Changing a nanobody against a ketosteroid isomerase-like protein

The starting design was a 122-residue nanobody, modelled against a largely helical surface of a ketosteroid isomerase-like protein from Pseudonocardiaceae. It sat with all three of its binding loops (CDR1, CDR2 and CDR3) and part of its framework touching the target. Every complex described here was modelled, and every binding outcome was a prediction rather than a measurement.

Target sequence: MSQPASPREVAESLSKRFRNRSWAELSELYDENAVVEHPFALPQPMRTEGRAALHERFLSAPTRPFEMSWSAEVIYQTDDPEVVIMQYDSTLTAKEGGKTVTGANLLVIRVRDGRIVHSVDFHNHAAFATLME

Starting binder sequence: QVQLAESGGGLVQAGGSLRLSCAASGRTFDLLSMGWFRQAPGKERDFVAGIQLDDDSTYYADSVKGRFTITRDNYKNTLYLQMDSLKPEDTAVYYCKGLLWSRRAFPDIDVWGQGTLVTVSS

Folding the sequences together gives this model.
């Protein structure tokens, strides 16, 4: 049996699939019962439970009124061998008018058996919300 | 903002069929996708089927693939779930769900209907 992907390798795959707009393939990186939290989501913290619900959200990416690009990615190892932290900037560009907003992001990702089981995703939602204002 | 109202639930024999409807009203142009979830007594809410509103692409849970069909009518802002070959394990409250983009709720938020009960008797 090949070894399961490490937390770093899973985070790298997540980043690659996002950058390549591989929306239909993102949910494969998550455990069937994975939980993703967005503590800074507006108007209040948000939680998504399960691979299937995550898949729906990922598939909706192309319908949003903006495009997203990534930059400045860094992955930090932690003392917990299951957990990595991924930091990156994202630039959102409005599809109409071309207005842009750049914000920092931090994901705390727990991986077991090559799958994300829990992720706490800190996005600059307040900055990103100004894009359409 | 957006309101969702389900209808069409009821009691049906195993092997039978039902068609659920979900009427969307309000600022429906902000919807990105819609779908159906279900919750059996004592269980977590499970995904059933979804549809992307830009291109009508569909996605189904493995447990319902081949038996359930999700469709919509743009003119009526209505989502449908055709449920065929129903089994007792399909018994649940079925919820219509919308994924909503809003300038006040970033990135997206879930909007839920109140649910409609489907009971499949053996």
């Amino acid at each position: 049996m090949s070894q399961p992907a490490s937390p770093r390798e899973v985070a790298e795959s997540l980043s690659k699939r996002f950058r390549n707009r591989s929306w239909a393939e993102l949910s494969e990186l998550y455990d069937e019962n994975a939980v993703v939290e967005h503590p800074f989501a507006l108007p209040q913290p948000m939680r998504t439970e399960g691979r299937a619900a995550l898949h729906e959200r990922f598939l909706s990416a192309p319908t949003r009124p903006f495009e997203m690009s990534w930059s400045a990615e860094v992955i930090y190892q932690t003392d917990d061998p299951e957990v990595v932290i991924m930091q990156y900037d994202s630039t959102l560009t409005a599809k109409e008018g071309g207005k842009t907003v750049t914000g920092a992001n931090l994901l705390v990702i727990r991986v077991r058996d090559g799958r994300i089981v829990h992720s706490v995703d800190f996005h600059n939602h307040a900055a990103f919300a100004t894009l359409m204002e | 903002q957006v309101q969702l109202a389900e209808s069409g639930g009821g009691l049906v024999q195993a092997g039978g069929s039902l068609r659920l409807s979900c009427a969307a009203s309000g600022r429906t142009f902000d919807l990105l996708s819609m779908g159906w979830f279900r919750q059996a007594p004592g269980k977590e809410r499970d995904f059933v089927a979804g549809i992307q509103l830009d291109d009508d692409s569909t996605y189904y849970a493995d447990s319902v693939k081949g038996r359930f069909t999700i469709t919509r009518d743009n003119y009526k802002n209505t989502l449908y779930l055709q449920m065929d070959s129903l089994k007792p394990e399909d018994t649940a409250v079925y919820y219509c769900k919308g994924l909503l983009w809003s300038r006040r709720a970033f990135p997206d938020i879930d909007v839920w209907g109140q649910g409609t009960l489907v009971t499949v008797s053996s």

Residues are numbered sequentially along each chain, not by an antibody scheme. The binder's Ser33 and Gln52 hydrogen-bonded to the helix carrying target Glu56 and Ser60, while its Leu32, Asp54 and Tyr59 lay along the same stretch. Salt bridges joined binder Lys97, Asp108 and Asp110 to target Glu56, Arg64 and Arg57, respectively. In CDR3, Trp101 rested against target Pro65 and Met132, and binder Phe106 sat in a mostly hydrophobic patch that included target Phe66, Leu92 and Phe128. Each round applied changes to the running best, which at first was this design.

In round 1, what happened to predicted binding with L32V and S33E was that it went down. These CDR1 positions had supplied a leucine against target Thr63 and Arg64 and a serine bonded to target Glu56 and Ser60. The variant could not be placed reliably, so repulsion between the new glutamate and target Glu56 was only a plausible explanation. The starting design was kept.

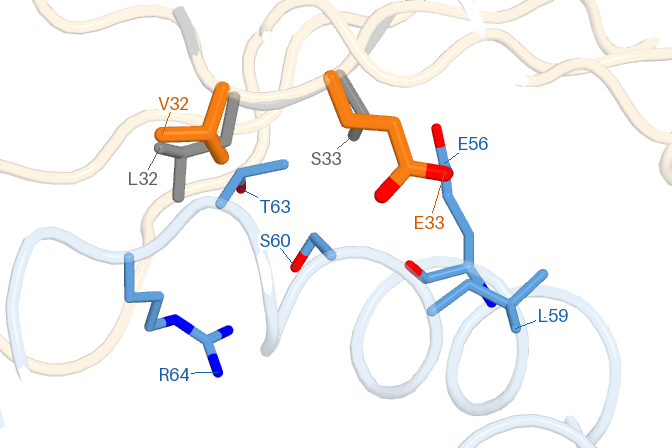
L32V and S33E near target Glu56, Ser60, Thr63 and Arg64, with old side chains in gray, new ones in orange and target residues in blue. Each close-up shows one of several predicted models, with close polar atoms joined by dashes; the discussion ignores those that don't recur across predictions.

In round 2, scoring of W101F and P107R against the target placed the pair far above the running best in predicted binding. The smaller ring at binder position 101 kept target Pro65 and exchanged Met132 for Phe66. Where the proline had leaned on target His125, the arginine hydrogen-bonded to the backbone of target Leu42 and Gln44 and lay against Met46. Binder Arg103 also reached target Pro65, although binder Phe106 and Asp108 each gave up a hydrogen bond. A better aromatic fit or a loop freed from proline's rigidity may have helped, but neither change was tested alone. Both were carried forward.

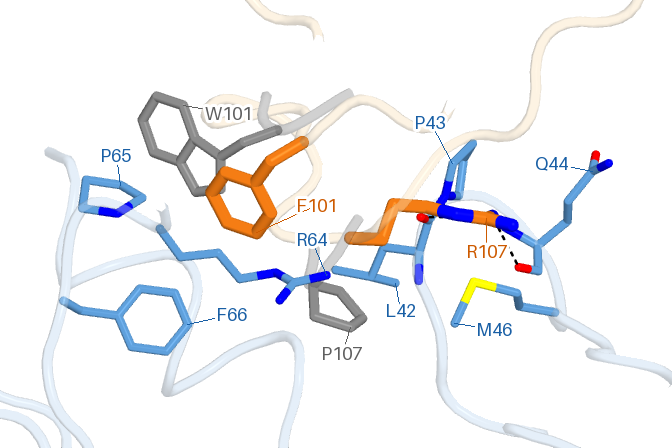
W101F and P107R with target Leu42, Gln44, Met46, Pro65 and Phe66.

When round 3 introduced F106I and R107S, what we saw was looser predicted binding. Isoleucine kept most of the hydrophobic patch but no longer reached target Leu92. Serine held a hydrogen bond to the backbone of target Leu42 while losing Gln44 and Met46. The shorter side chains may have filled their sites less completely, despite new contacts elsewhere, and both were dropped.

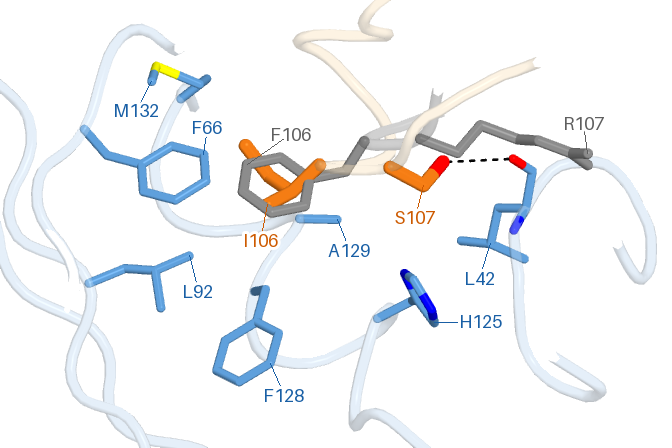
F106I and R107S with target Leu42, Phe66, Leu92 and Phe128.

The thing to know about R103I and F106M, in round 4, was that they greatly weakened the modelled interaction. Binder Ile103 touched target Pro65 and Met132 just as the arginine had, but binder Met106 lost target Leu92, Leu131 and Met132. The hydrogen bond from binder Gln52 to target Ser60 also disappeared. A flexible methionine was probably a poor substitute for a broad, rigid ring, though the change at 103 may have shared the blame.

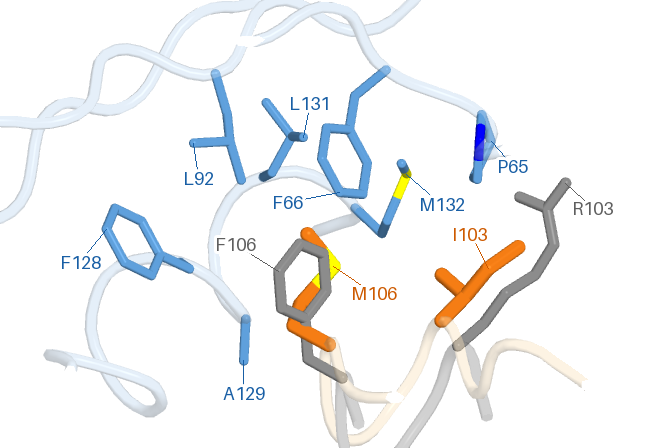
R103I and F106M with target Pro65, Phe66, Leu92, Leu131 and Met132.

With R107T, in round 5, predicted binding improved. Threonine gave up the arginine's hydrogen bonds to the target backbone and only grazed target Ala41, Leu42, Met46 and His125. Elsewhere, binder Asp54 gained a hydrogen bond to target Thr63, and binder Ala105 settled against target Leu42. The threonine's own contacts did not explain the gain, which may have come from these adjustments. The variant became the running best.

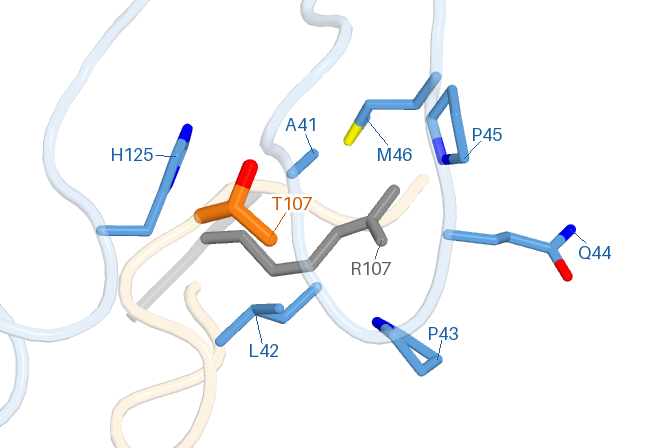
R107T with target Ala41, Leu42, Gln44, Met46 and His125.

In round 6, what happened to computed binding with L53V, K97H and T107R was that it went up. Binder position 53 had no lasting target contact before or after. Binder Lys97 had formed a salt bridge with target Glu56 but also sat near the positive charge of target Arg57, whereas histidine, usually neutral, merely brushed Glu56. Binder Arg107 recovered its bonds to the target backbone, and binder Asp108 lost a salt bridge to target Arg57.

All three changes were carried forward. The new running best differed from the round 2 design only by L53V and K97H, which suggested that this pair was useful. Relief of charge repulsion was one possible reason, but the two were never separated.

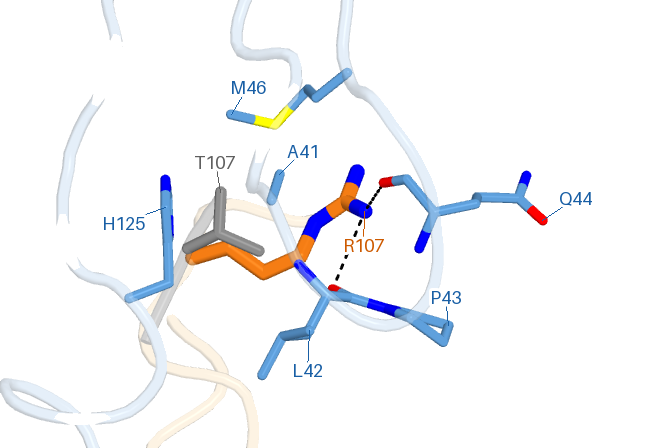
T107R with target Leu42, Gln44, Met46 and His125.

In round 7, scoring of S33G and R107G put their predicted binding far below the running best. Binder position 33 lost its hydrogen bond to target Glu56, and position 107 let go of target Leu42, Gln44 and Met46, keeping only a faint touch on His125. Binder Asp62 also came near the like charge of target Glu32. Glycine removes a side chain and loosens the backbone, and either effect could have mattered.

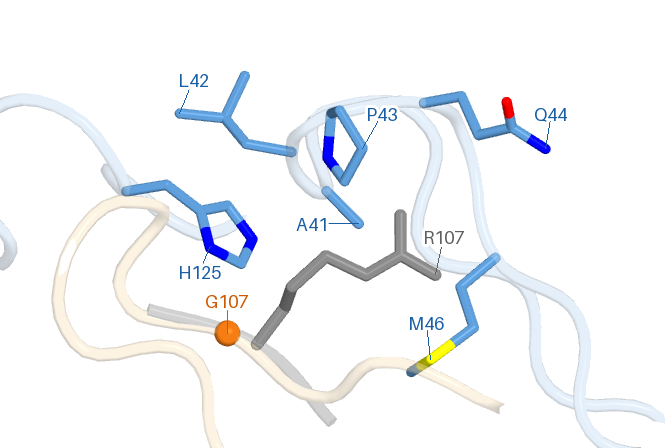
R107G with target Leu42, Gln44, Met46 and His125.

When A105W, F106I and D108V went in together in round 8, what we saw was much looser modelled binding. Tryptophan lay against target Leu42 and Pro43, where alanine had hardly reached. However, isoleucine again missed target Leu92, and valine could not replace the aspartate's salt bridge to target Arg64. The added hydrophobic surface apparently did not make up for these and other losses.

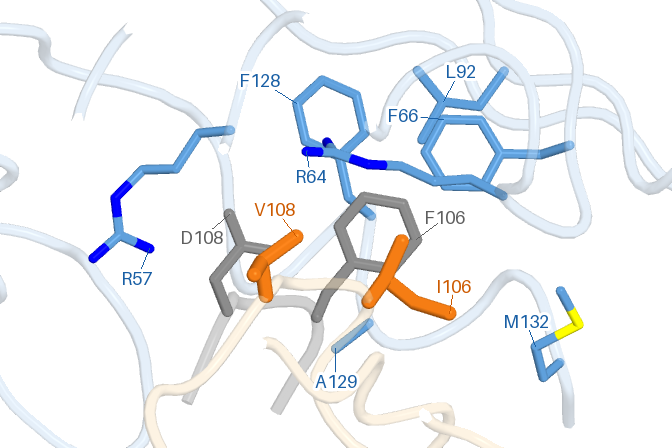
F106I and D108V with target Arg57, Arg64, Phe66, Leu92 and Phe128.

The thing to know about D108Y, in round 9, was that it sharply weakened the predicted interaction. The aspartate had paired with target Arg64, and the tyrosine variant had no dependable placement on the target. Because the change came alone, it pointed directly to binder position 108. A small acid likely suited this spot beside the target's arginines better than a bulky, neutral ring.

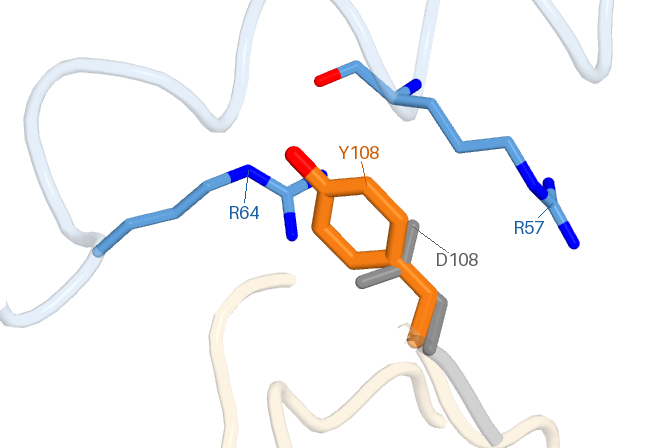
D108Y, with the variant laid onto the earlier design's pose, beside target Arg57 and Arg64.

With R103L and F106V, in round 10, predicted binding weakened greatly. Binder Arg103 had rested on target Pro65 and Met132, and binder Phe106 had spanned the hydrophobic patch. The variant's position was too uncertain to read new contacts from. Valine may have been too short for the patch, though its effect could not be separated from the leucine's.

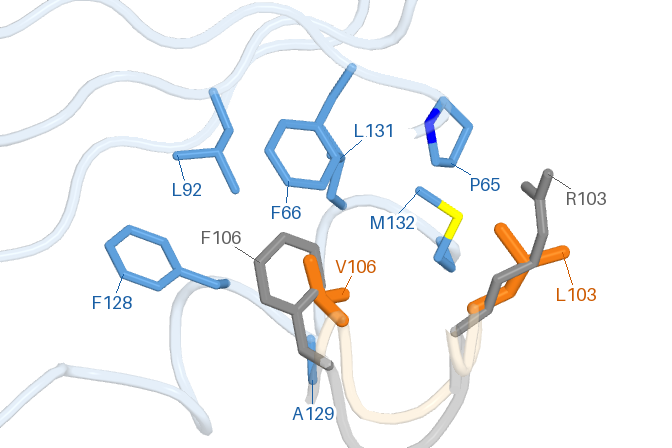
R103L and F106V with target Pro65, Phe66, Leu92, Phe128 and Met132.

In round 11, what happened to expected binding with H97K, F101W and R107G was that it fell steeply. Lysine regained both the salt bridge to target Glu56 and the unfavorable closeness to Arg57. Tryptophan touched target Arg64, Pro65 and Phe66, while glycine made no lasting contact. Binder Leu32 also came away from target Thr63 and Arg64, a hint that changes in CDR3 could disturb the seating of CDR1.

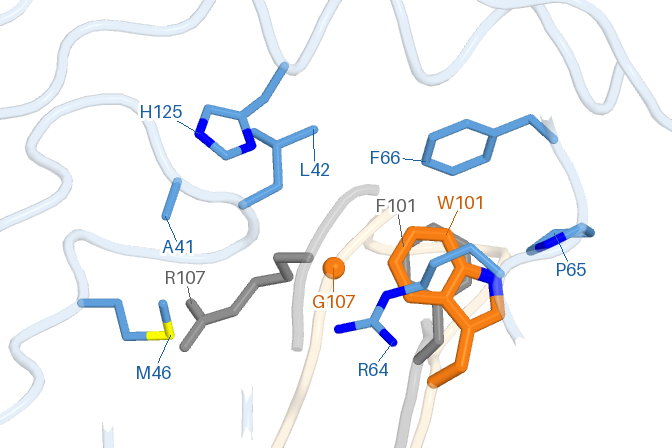
F101W and R107G with target Leu42, Met46, Arg64, Pro65 and Phe66.

In round 12, scoring of R104L and D108L left them far below the running best in predicted binding. Binder Arg104 had only skimmed target Ala129, whereas binder Asp108 had held the salt bridge to target Arg64. No trustworthy arrangement emerged for the variant. Loss of the acid was the likelier cause given round 9, but a contribution from R104L could not be excluded.

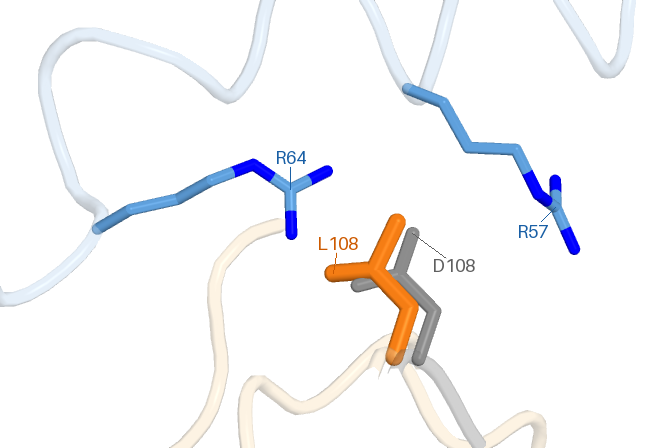
D108L, with the variant laid onto the earlier design's pose, beside target Arg57 and Arg64.

When round 13 introduced S33N, Y59H and D108Y, what we saw was much looser computed binding. The binder shifted on the target. Its Asn33 hydrogen-bonded to target Ser60 and the backbone of Glu56, but its Gln52 lost the bond to Ser60. Histidine kept little of the tyrosine's contact with target His55, Glu56 and Leu59. Binder Tyr108 lay against target Arg57, Ser60 and Arg64 with no charge to offer them, again suggesting that bulk was no substitute for the salt bridge.

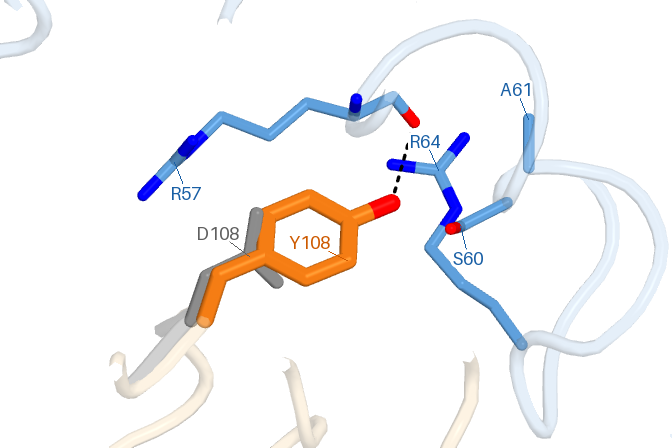
D108Y with target Arg57, Ser60, Ala61 and Arg64.

The thing to know about L31D, D54G and R107T, in round 14, was that they weakened the predicted interaction by a wide margin. Binder positions 31 and 54 lost touch with target Thr63, and binder Leu32 lifted off target Ser60, Thr63 and Arg64. Threonine again traded the arginine's hydrogen bonds for glancing contacts. Since R107T alone had helped in an earlier background, the losses around target Thr63 were the more likely cause.

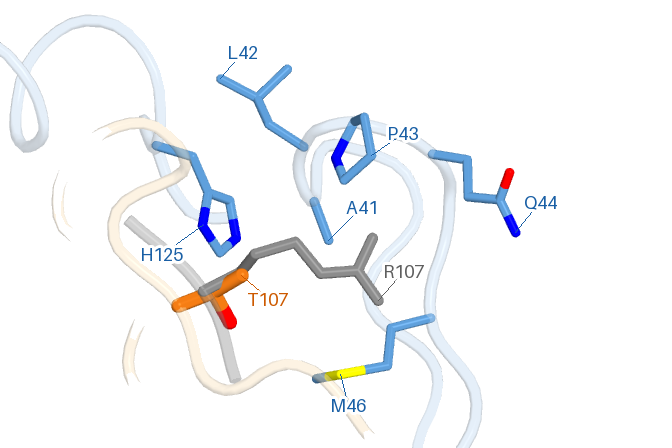
R107T with target Leu42, Gln44, Met46 and His125.

With L32V, Y59E and F106Y, in round 15, modelled binding weakened severely. The binder moved, its Val32 made no stable contact, and its Glu59 paired with target Lys95 instead of lying along the helix. Binder Tyr106 retained only target Ala129 from the hydrophobic patch. Burying a hydroxyl among nonpolar residues is often costly, but three changes and a shifted pose left the cause unresolved.

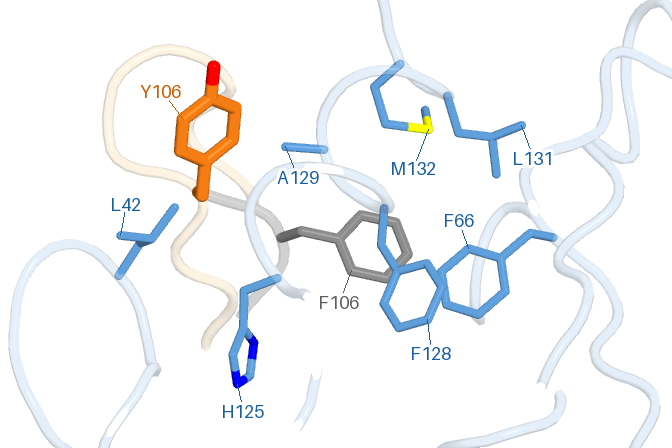
F106Y with target Phe66, Phe128, Ala129, Leu131 and Met132.

In round 16, what happened to predicted binding with Q52L, H97K and R107G was that it went down. Leucine stayed against target Leu59 but could not make the glutamine's hydrogen bond to Ser60. Lysine again met both target Glu56 and Arg57, and glycine lost the arginine's contacts. Round 11 had shared H97K and R107G and fallen further, which suggested that F101W cost more than Q52L in this setting.

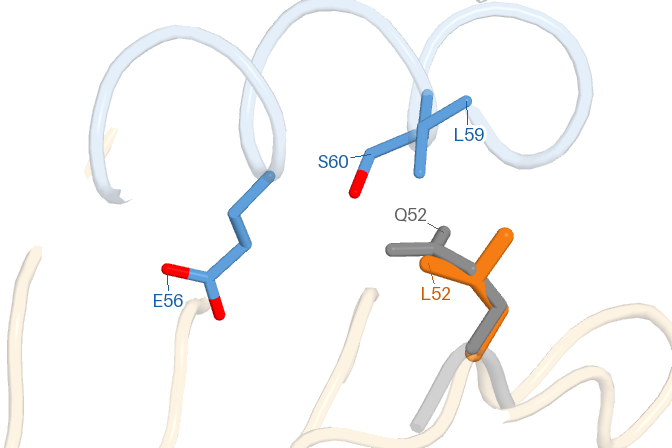
Q52L with target Glu56, Leu59 and Ser60.

In round 17, scoring of R103N placed its predicted binding below the running best. Asparagine kept the contact with target Met132 but lost Pro65, while binder Phe101 gained a contact with target Arg64. The arginine had made no salt bridge here, so its value may have lain in its long hydrocarbon stem, which can rest against nonpolar neighbors.

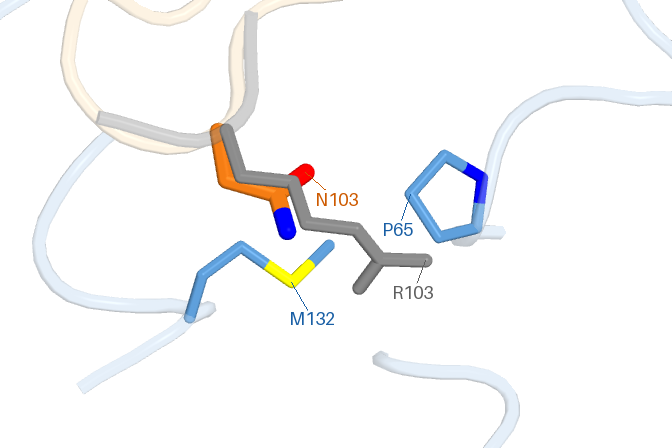
R103N with target Pro65 and Met132.

When round 18 introduced D54A, what we saw was far looser predicted binding. Alanine sat against target Thr63 just as the aspartate had, so the contacts did not explain the drop. Aspartates often help hold a turn in shape, but such a role in this CDR2 remained a guess.

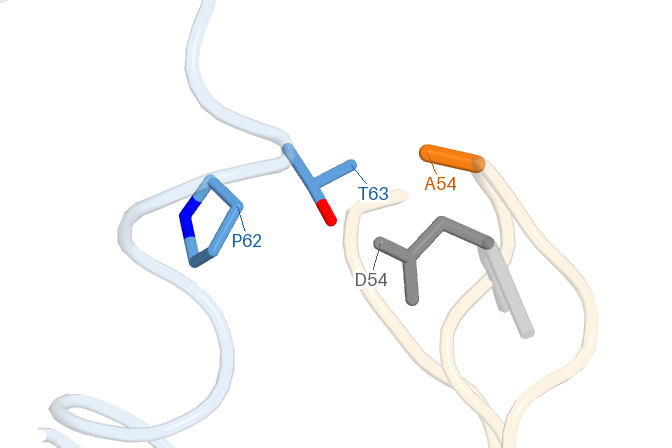
D54A with target Pro62 and Thr63.

The best design overall was the one from round 6, carrying L53V, K97H, W101F and P107R relative to the start. It was predicted to bind far better than the starting design, and its interface was modelled with confidence.

Final binder sequence: QVQLAESGGGLVQAGGSLRLSCAASGRTFDLLSMGWFRQAPGKERDFVAGIQVDDDSTYYADSVKGRFTITRDNYKNTLYLQMDSLKPEDTAVYYCHGLLFSRRAFRDIDVWGQGTLVTVSS

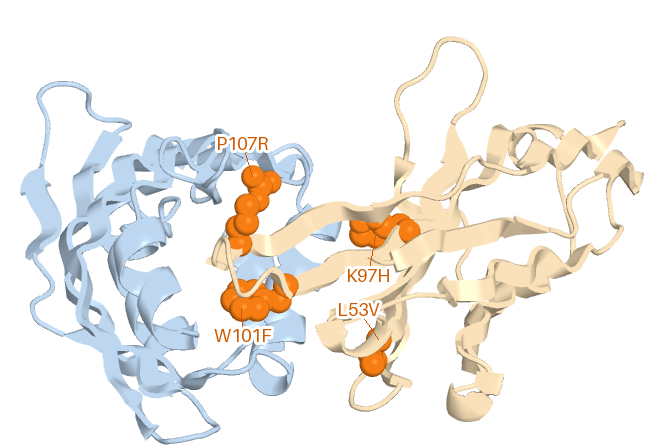
The whole final complex, with the target in pale blue, the binder in pale orange and the side chains that differ from the start as orange spheres.

The predictions favored a binder that met the target's hydrophobic patch with aromatic rings and its arginines with acids. In CDR3, that meant phenylalanine at 106 for the patch around target Phe66, Leu92 and Phe128, phenylalanine at 101 and arginine at 103 beside target Pro65, and aspartate at 108 for target Arg64. Binder Asp110 paired with target Arg57 but was never varied. Along the target's helix, the favored design kept Leu32 and Tyr59 for packing, Ser33 and Gln52 for hydrogen bonds, and Asp54 beside target Thr63. Binder position 107 accommodated arginine or threonine, and histidine at 97 was favored together with valine at 53.

The clearest things to avoid, each predicted from a single change, were tyrosine in place of binder Asp108, alanine in place of Asp54 and, less severely, asparagine in place of Arg103. The predictions also went against every variant that replaced binder Phe106 or put glycine at the interface, although those changes always came in company with others.